# Editing a minibinder against a ubiquitin-like domain

The surface covered by this 66-residue minibinder consisted of exposed strands and adjoining loops on a ubiquitin-like domain-containing protein from Diploscapter pachys. It offered aromatic and aliphatic side chains bordered by charged ones.

Target sequence: MAEVNICIRLVDDSSAENKTLVETVPKGTTLGELIEKKVANVGWADRELIVKSAQLYNEKFKLFADITEPFDSLVLLNLQRFEVHLNKAVSE

Starting binder: LSREDERAVEALLAELIRLKAGRDRLTVIVFPNPEEPRASGGVRYTGSVDEARRFLRRRLRELEAA

In silico complex, binder last:
Amino acid sequence: MAEVNICIRLVDDSSAENKTLVETVPKGTTLGELIEKKVANVGWADRELIVKSAQLYNEKFKLFADITEPFDSLVLLNLQRFEVHLNKAVSE
Amino acid sequence: LSREDERAVEALLAELIRLKAGRDRLTVIVFPNPEEPRASGGVRYTGSVDEARRFLRRRLRELEAA
């Protein structure tokens, strides 16, 4: 079974906590599926967080590309690095 | 820019086009400290594919100079 390796950093802006995870997932896994699984895995499922923004990091350019498409339609590619910012639904 | 750098610019553009899935503008965010990207220092760039290409070429030249 072909797999891809992903680095994802989850940032809980309500608590200033973050978790960086390296994951191996099957080819065809979407970003939305990964986020949902990993939020639960890091113990944040009970915090009532929603995703406020997500970015794809590019090391050579040292920049983040903002992700504006639905996460469920974004198929993960090998060695991608994501940063995902979560906060309470009512936030400022 | 080197030929390697030009290939890198085109590869990133192709990825950005995929991420926007048909939207007519590309958005990137440059942070002074990438380890703290939520800080208020980020500069958002939004432009056409051609404008993004020029921005990415400039970005690599800036990084070379740093």
């Amino acid at each position: 079974m072909a797999e891809v390796n992903i680095c994802i950093r989850l940032v809980d802006d309500s608590s200033a906590e973050n978790k960086t995870l390296v994951e191996t997932v099957p080819k065809g896994t979407t970003l939305g599926e990964l986020i949902e699984k990993k939020v639960a895995n890091v113990g944040w499922a009970d915090r009532e967080l929603i995703v406020k923004s997500a970015q794809l990091y590019n090391e050579k350019f040292k920049l983040f590309a903002d992700i504006t498409e639905p996460f469920d339609s974004l198929v993960l590619l090998n060695l991608q690095r994501f940063e995902v910012h979560l906060n309470k639904a009512v936030s400022e | 820019l080197s030929r390697e750098d030009e290939r890198a610019v085109e590869a990133l553009l192709a990825e950005l086009i995929r991420l926007k899935a048909g939207r007519d503008r590309l958005t990137v965010i440059v942070f002074p400290n990438p380890e703290e990207p939520r800080a208020s220092g980020g500069v958002r760039y939004t432009g056409s594919v051609d404008e993004a290409r020029r921005f990415l070429r400039r970005r690599l030249r800036e990084l070379e100079a740093a």

Initially, the binder's two helices surrounded target F61, while its first strand made backbone hydrogen bonds with target F64 and D66. All structures and binding outcomes here were computed, not measured. Each design was built from the best design so far.

## Design 1

The first edit was F to P at position 31, a binder loop residue resting against target F64. It was predicted to enhance affinity greatly and was carried forward. The proline touched target K62 as well as F64, and binder P37 and A39 reached target Y57 and Q55. Proline's restricted backbone may have organized the loop.

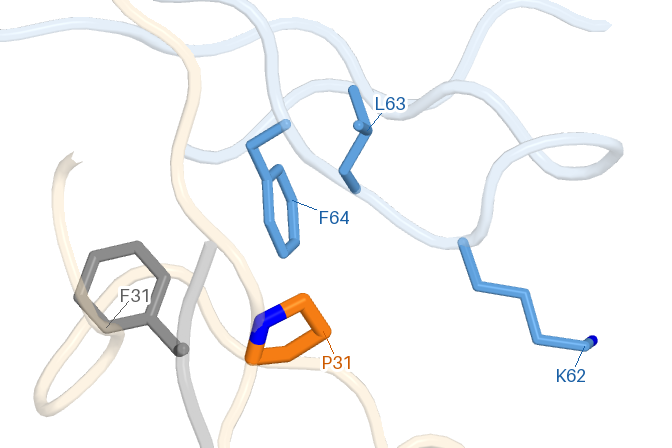
F to P at position 31, with the old side chain gray, the new one orange and target K62, L63 and F64 blue. These views use one predicted model apiece and draw its polar contacts as dashes; the description keeps to bonds found in a majority of the models.

## Design 2

R to W at position 38 replaced a loop arginine lying against the like-charged target R9. The modelled complex was likely looser than with the best design so far. Tryptophan contacted target R9 and E83, with a backbone hydrogen bond to R9, but its bulk may have suited this charged patch poorly.

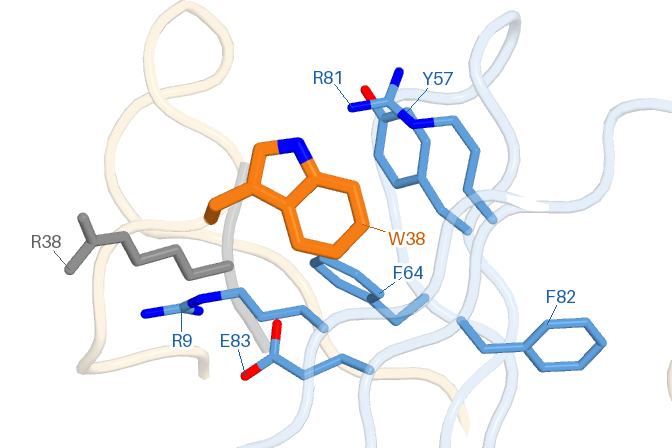
R to W at position 38, near target R9, F64 and E83.

## Design 3

D to S at position 5 changed a first-helix residue that formed a salt bridge with target K60. Predicted affinity stayed about level, and the edit was set aside. Serine made no lasting target contact, suggesting that the bridge contributed little.

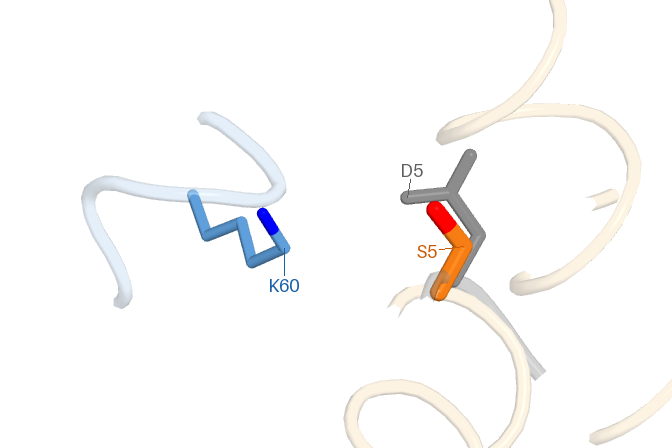
D to S at position 5, with target K60.

## Design 4

L to R at position 12 altered a first-helix contact with target N58 and F61. Taken alone, the edit was predicted to leave binding about as tight, and it was not kept. Arginine touched the same residues, its long aliphatic stem perhaps standing in for leucine.

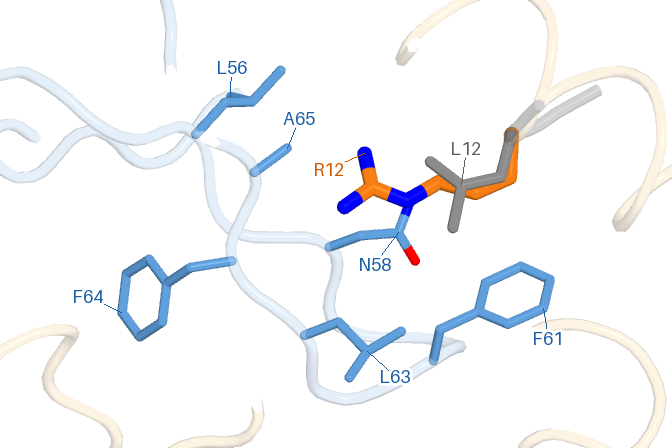
L to R at position 12, near target N58 and F61.

## Design 5

F to I at position 55 replaced a second-helix ring that grazed target L63. This binder outperformed the best design so far in predicted binding and took its place. Isoleucine had no stable target contact, but binder R18 gained contacts with target V75 and L77, and binder A21 with target E69, while some others were lost. The benefit was probably indirect.

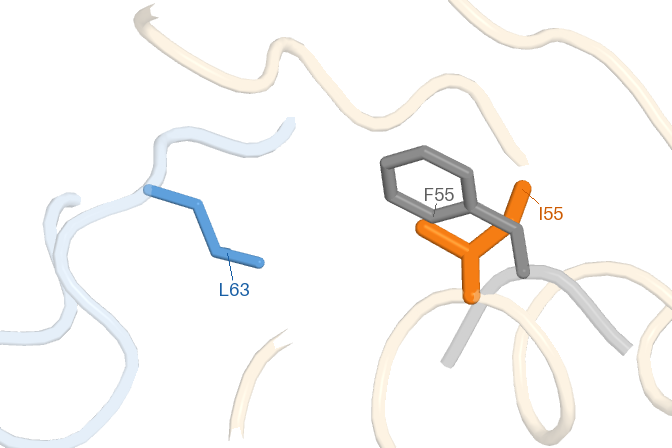
F to I at position 55, with target L63.

## Design 6

A to P at position 21 changed a loop residue that touched target E69 and hydrogen-bonded to it through the backbone. With this edit, the binder was expected to bind far more weakly, so alanine stayed. The binder could not be placed reliably on the target, leaving no contacts to explain the result.

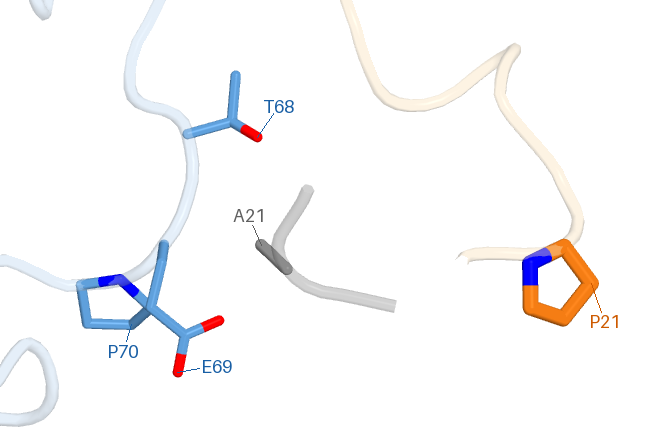
A to P at position 21, overlaid on the earlier pose near target T68, E69 and P70.

## Design 7

R to Y at position 38 replaced an arginine that lay beside target R9 and by now formed a salt bridge with target E83. The edit was classed as strongly reducing predicted affinity and was dropped. Tyrosine hydrogen-bonded to the backbone of target C7 and F82, and the binder shifted. The new contacts apparently could not offset the rearrangement and lost bridge.

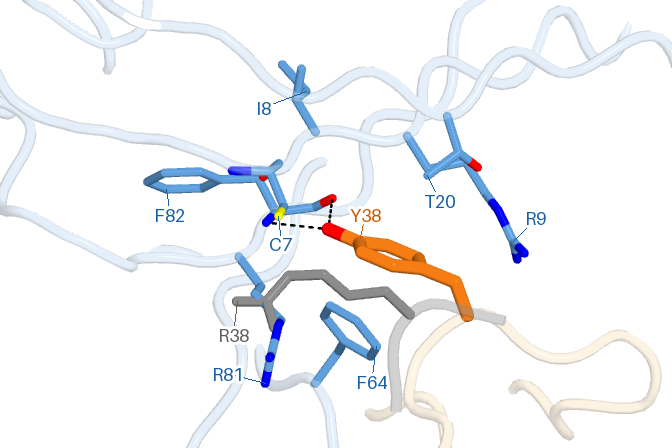
R to Y at position 38, with the old binder overlaid on the new pose near target C7, R9 and F82.

## Design 8

L to Q at position 63 altered a second-helix residue nestled against target F61 and K62. The computed complex was likely looser, so leucine remained. Glutamine traded those contacts for a hydrogen bond to the backbone of target K60, probably a poor substitute for covering a hydrophobic ring.

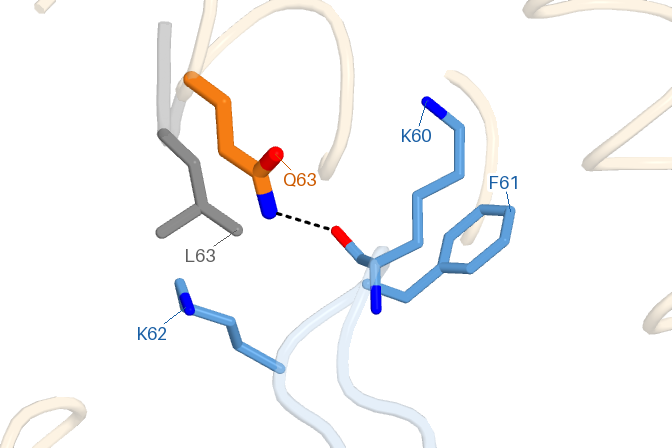
L to Q at position 63, near target K60, F61 and K62.

## Design 9

R to G at position 38 removed the side chain that met target R9 and E83. The result was a large predicted loss of affinity, and the edit was discarded. Glycine only skimmed target R9, F64 and E83. Relief from the like charge seemingly did not repay the missing salt bridge.

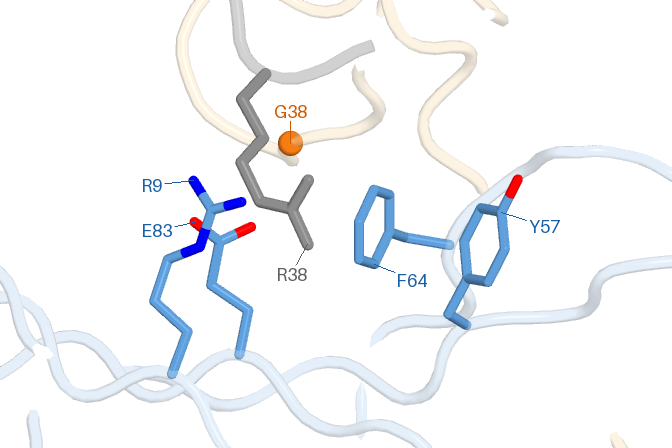
R to G at position 38, near target R9, F64 and E83.

## Design 10

This design combined L to V at position 19, P to T at position 37, R to G at position 38 and S to T at position 48. In the first helix, binder L19 touched target L56, I67 and L74. In the binder's loops, P37 met target Y57 and F64, R38 met target R9 and E83, and S48 had no consistent partner.

Together, the edits were predicted to bind far less tightly, and none was kept. Valine retained the backbone bonds to target T68 and E69 but lost target L56. Binder T37 and G38 made only glancing contacts, and T48 no steady ones. Glycine had been costly alone, but the other edits' shares were not isolated.

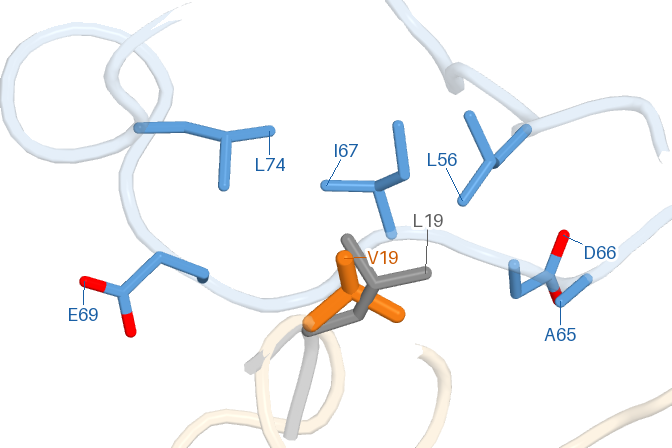
L to V at position 19, near target L56, I67 and L74.

## Design 11

R to H at position 38 put a small ring where arginine met target R9 and E83. This binder fell far short of the best design so far in modelled binding and was dropped. Histidine touched target R9 and F64 and hydrogen-bonded to E83, but binder R18 and A21 lost hydrogen bonds. The ring may have disturbed how the binder sat.

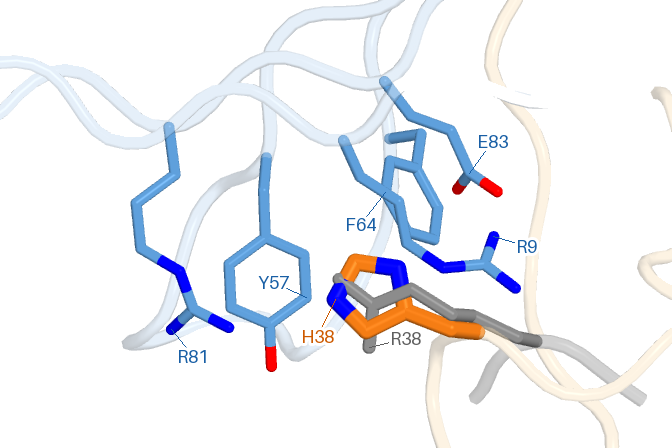
R to H at position 38, near target R9, F64 and E83.

## Design 12

V to R at position 28 changed a first-strand residue lying against target L63. With arginine included, binding was expected to be much weaker, and valine stayed. No dependable binding arrangement emerged. A long, charged side chain plausibly did not fit this hydrophobic contact.

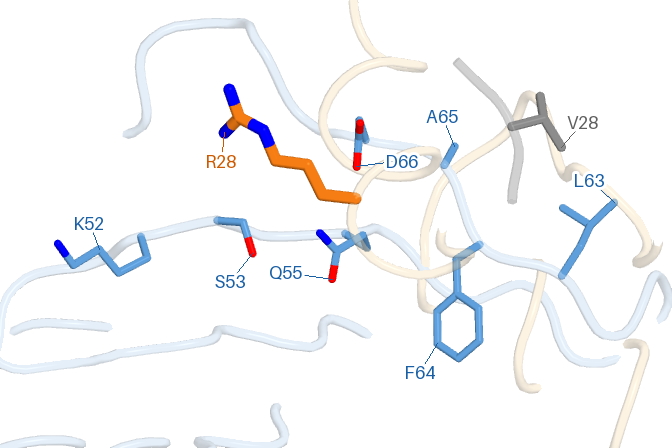
V to R at position 28, overlaid on the earlier pose near target Q55, L63 and F64.

## Design 13

R to M at position 59 replaced a second-helix arginine that hydrogen-bonded to the backbone of target F61 and K62 and touched target F61 and L63. The edit sharply reduced predicted affinity and was rejected. The complex could not be modelled with confidence. Methionine's side chain cannot donate those hydrogen bonds, which may have anchored the helix.

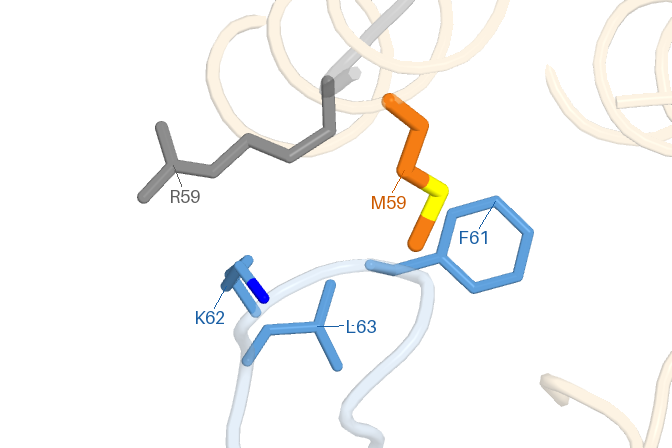
R to M at position 59, near target F61, K62 and L63.

## Design 14

R to A at position 18 shortened a first-helix residue that touched target L77 and hydrogen-bonded to the backbone of target V75. The modelled complex was about as tight as before, and arginine was retained. Alanine merely brushed target L74, and binder L19 lost some contacts, suggesting that these interactions added little.

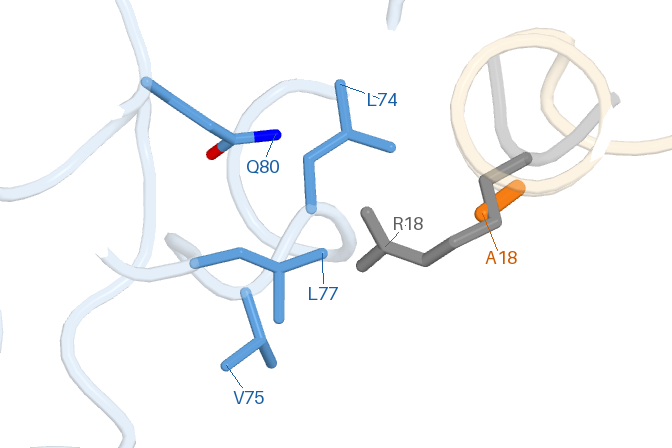
R to A at position 18, near target L74, V75 and L77.

## Design 15

This design combined A to L at position 8, K to N at position 20, A to P at position 21 and R to S at position 38. In the first helix, binder A8 touched target K60 and F61. In the binder's loops, K20 grazed target T68, A21 hydrogen-bonded to target E69, and R38 met target R9 and E83.

The combination gave a predicted affinity gain and became the best design so far. Leucine kept alanine's partners, and asparagine hydrogen-bonded to target T68 and the backbone of target D66 and T68. Proline rested against target E69, while serine hydrogen-bonded to both target R9 and E83 without adding a charge. The new polar contacts may have helped, but no single edit could be credited. The proline had fared badly alone, so its effect apparently depended on context.

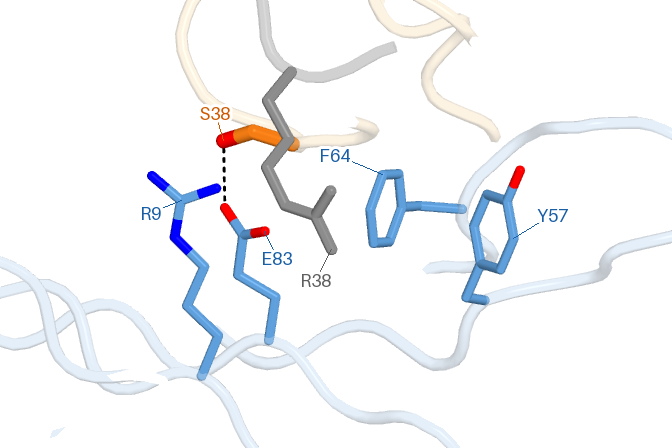
R to S at position 38, near target R9, F64 and E83.

## Design 16

I to A at position 29 trimmed a first-strand residue that touched target Q55 and paired with the backbone of target F64. On its own, the edit was predicted to loosen binding, so isoleucine stayed. Alanine kept the backbone bond but lost target Q55, suggesting that the side chain mattered too.

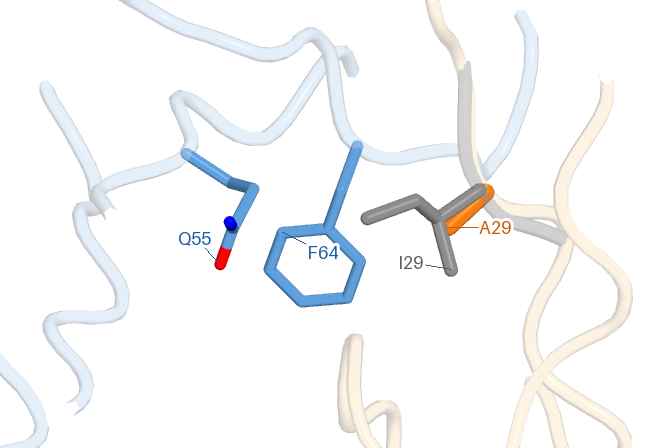
I to A at position 29, near target Q55 and F64.

## Design 17

V to E at position 28 put an acid where valine touched target L63. This binder greatly underperformed the best design so far in predicted binding and was discarded. As with arginine, its placement was uncertain, implying that neither charge suited the site.

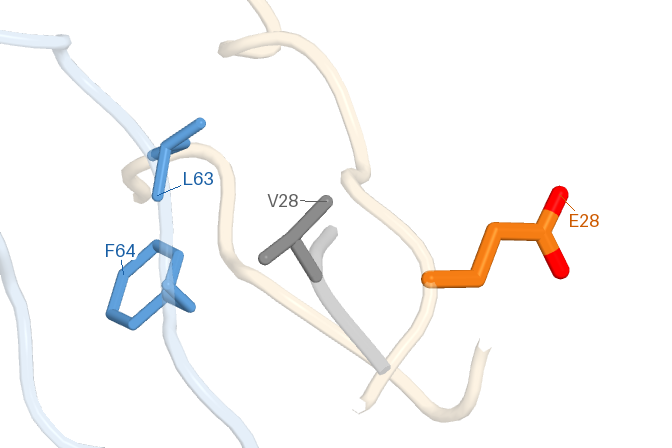
V to E at position 28, overlaid on the earlier pose near target L63 and F64.

## Design 18

V to D at position 30 changed a first-strand residue in faint contact with target L63. With aspartate included, binding was expected to track the best design so far closely, and the edit was not adopted. Aspartate lay against target L63, perhaps with its charge still exposed to water.

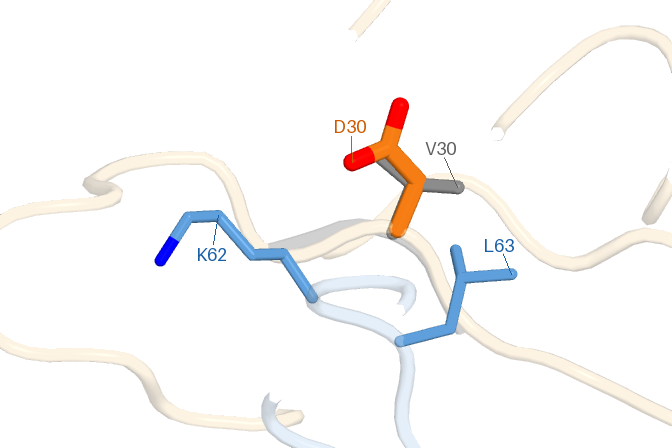
V to D at position 30, near target K62 and L63.

## Design 19

P to G at position 21 replaced the loop proline touching target E69. The edit was predicted to be roughly affinity-neutral, and proline stayed. Glycine made a backbone hydrogen bond to target E69, possibly balancing the lost ring contact.

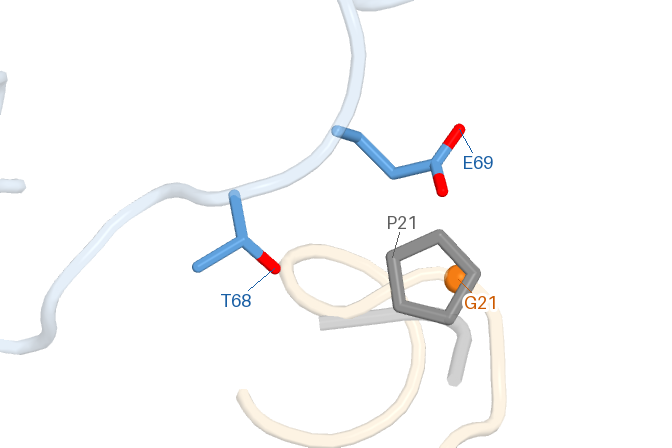
P to G at position 21, near target T68 and E69.

## The best design overall

Design 15 ranked highest, with predicted binding far better than the start. It carried P31 from design 1, I55 from design 5, and its own L8, N20, P21 and S38.

Final binder: LSREDERLVEALLAELIRLNPGRDRLTVIVPPNPEEPSASGGVRYTGSVDEARRILRRRLRELEAA

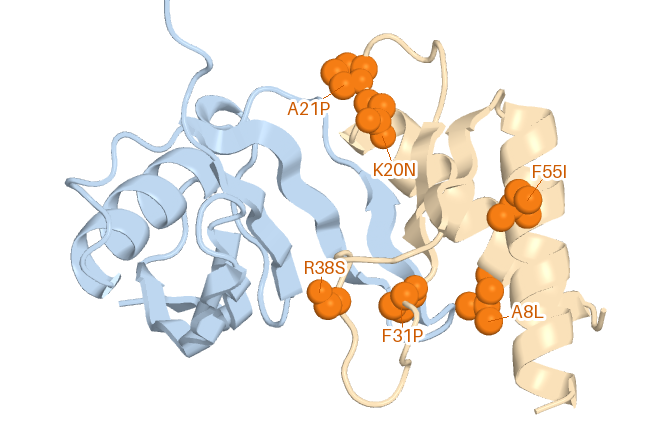
The final complex, with the target pale blue, the binder pale orange and side chains that differ from the start as orange spheres.

## What this target wanted from a binder

The predictions favored a hydrophobic enclosure for target F61, built from binder L8, V9, L12, L56, L60 and L63, with binder R59 hydrogen-bonding to the nearby target backbone. Along the paired strand, they favored branched hydrophobic residues at binder positions 28 and 29, followed by proline at 31. Isoleucine was preferred to phenylalanine at binder position 55, probably for indirect reasons.

The best design also placed small polar residues against the target: binder N20 at target D66 and T68, and binder S38 at target R9 and E83. These were supported only as part of a combination. Binder positions 5, 12, 18 and 30 tolerated the edits tried.

On the binder, the predictions argued against charge at position 28, alanine at 29, aromatic rings or glycine at 38, methionine at 59, glutamine at 63, and proline at 21 without its accompanying edits.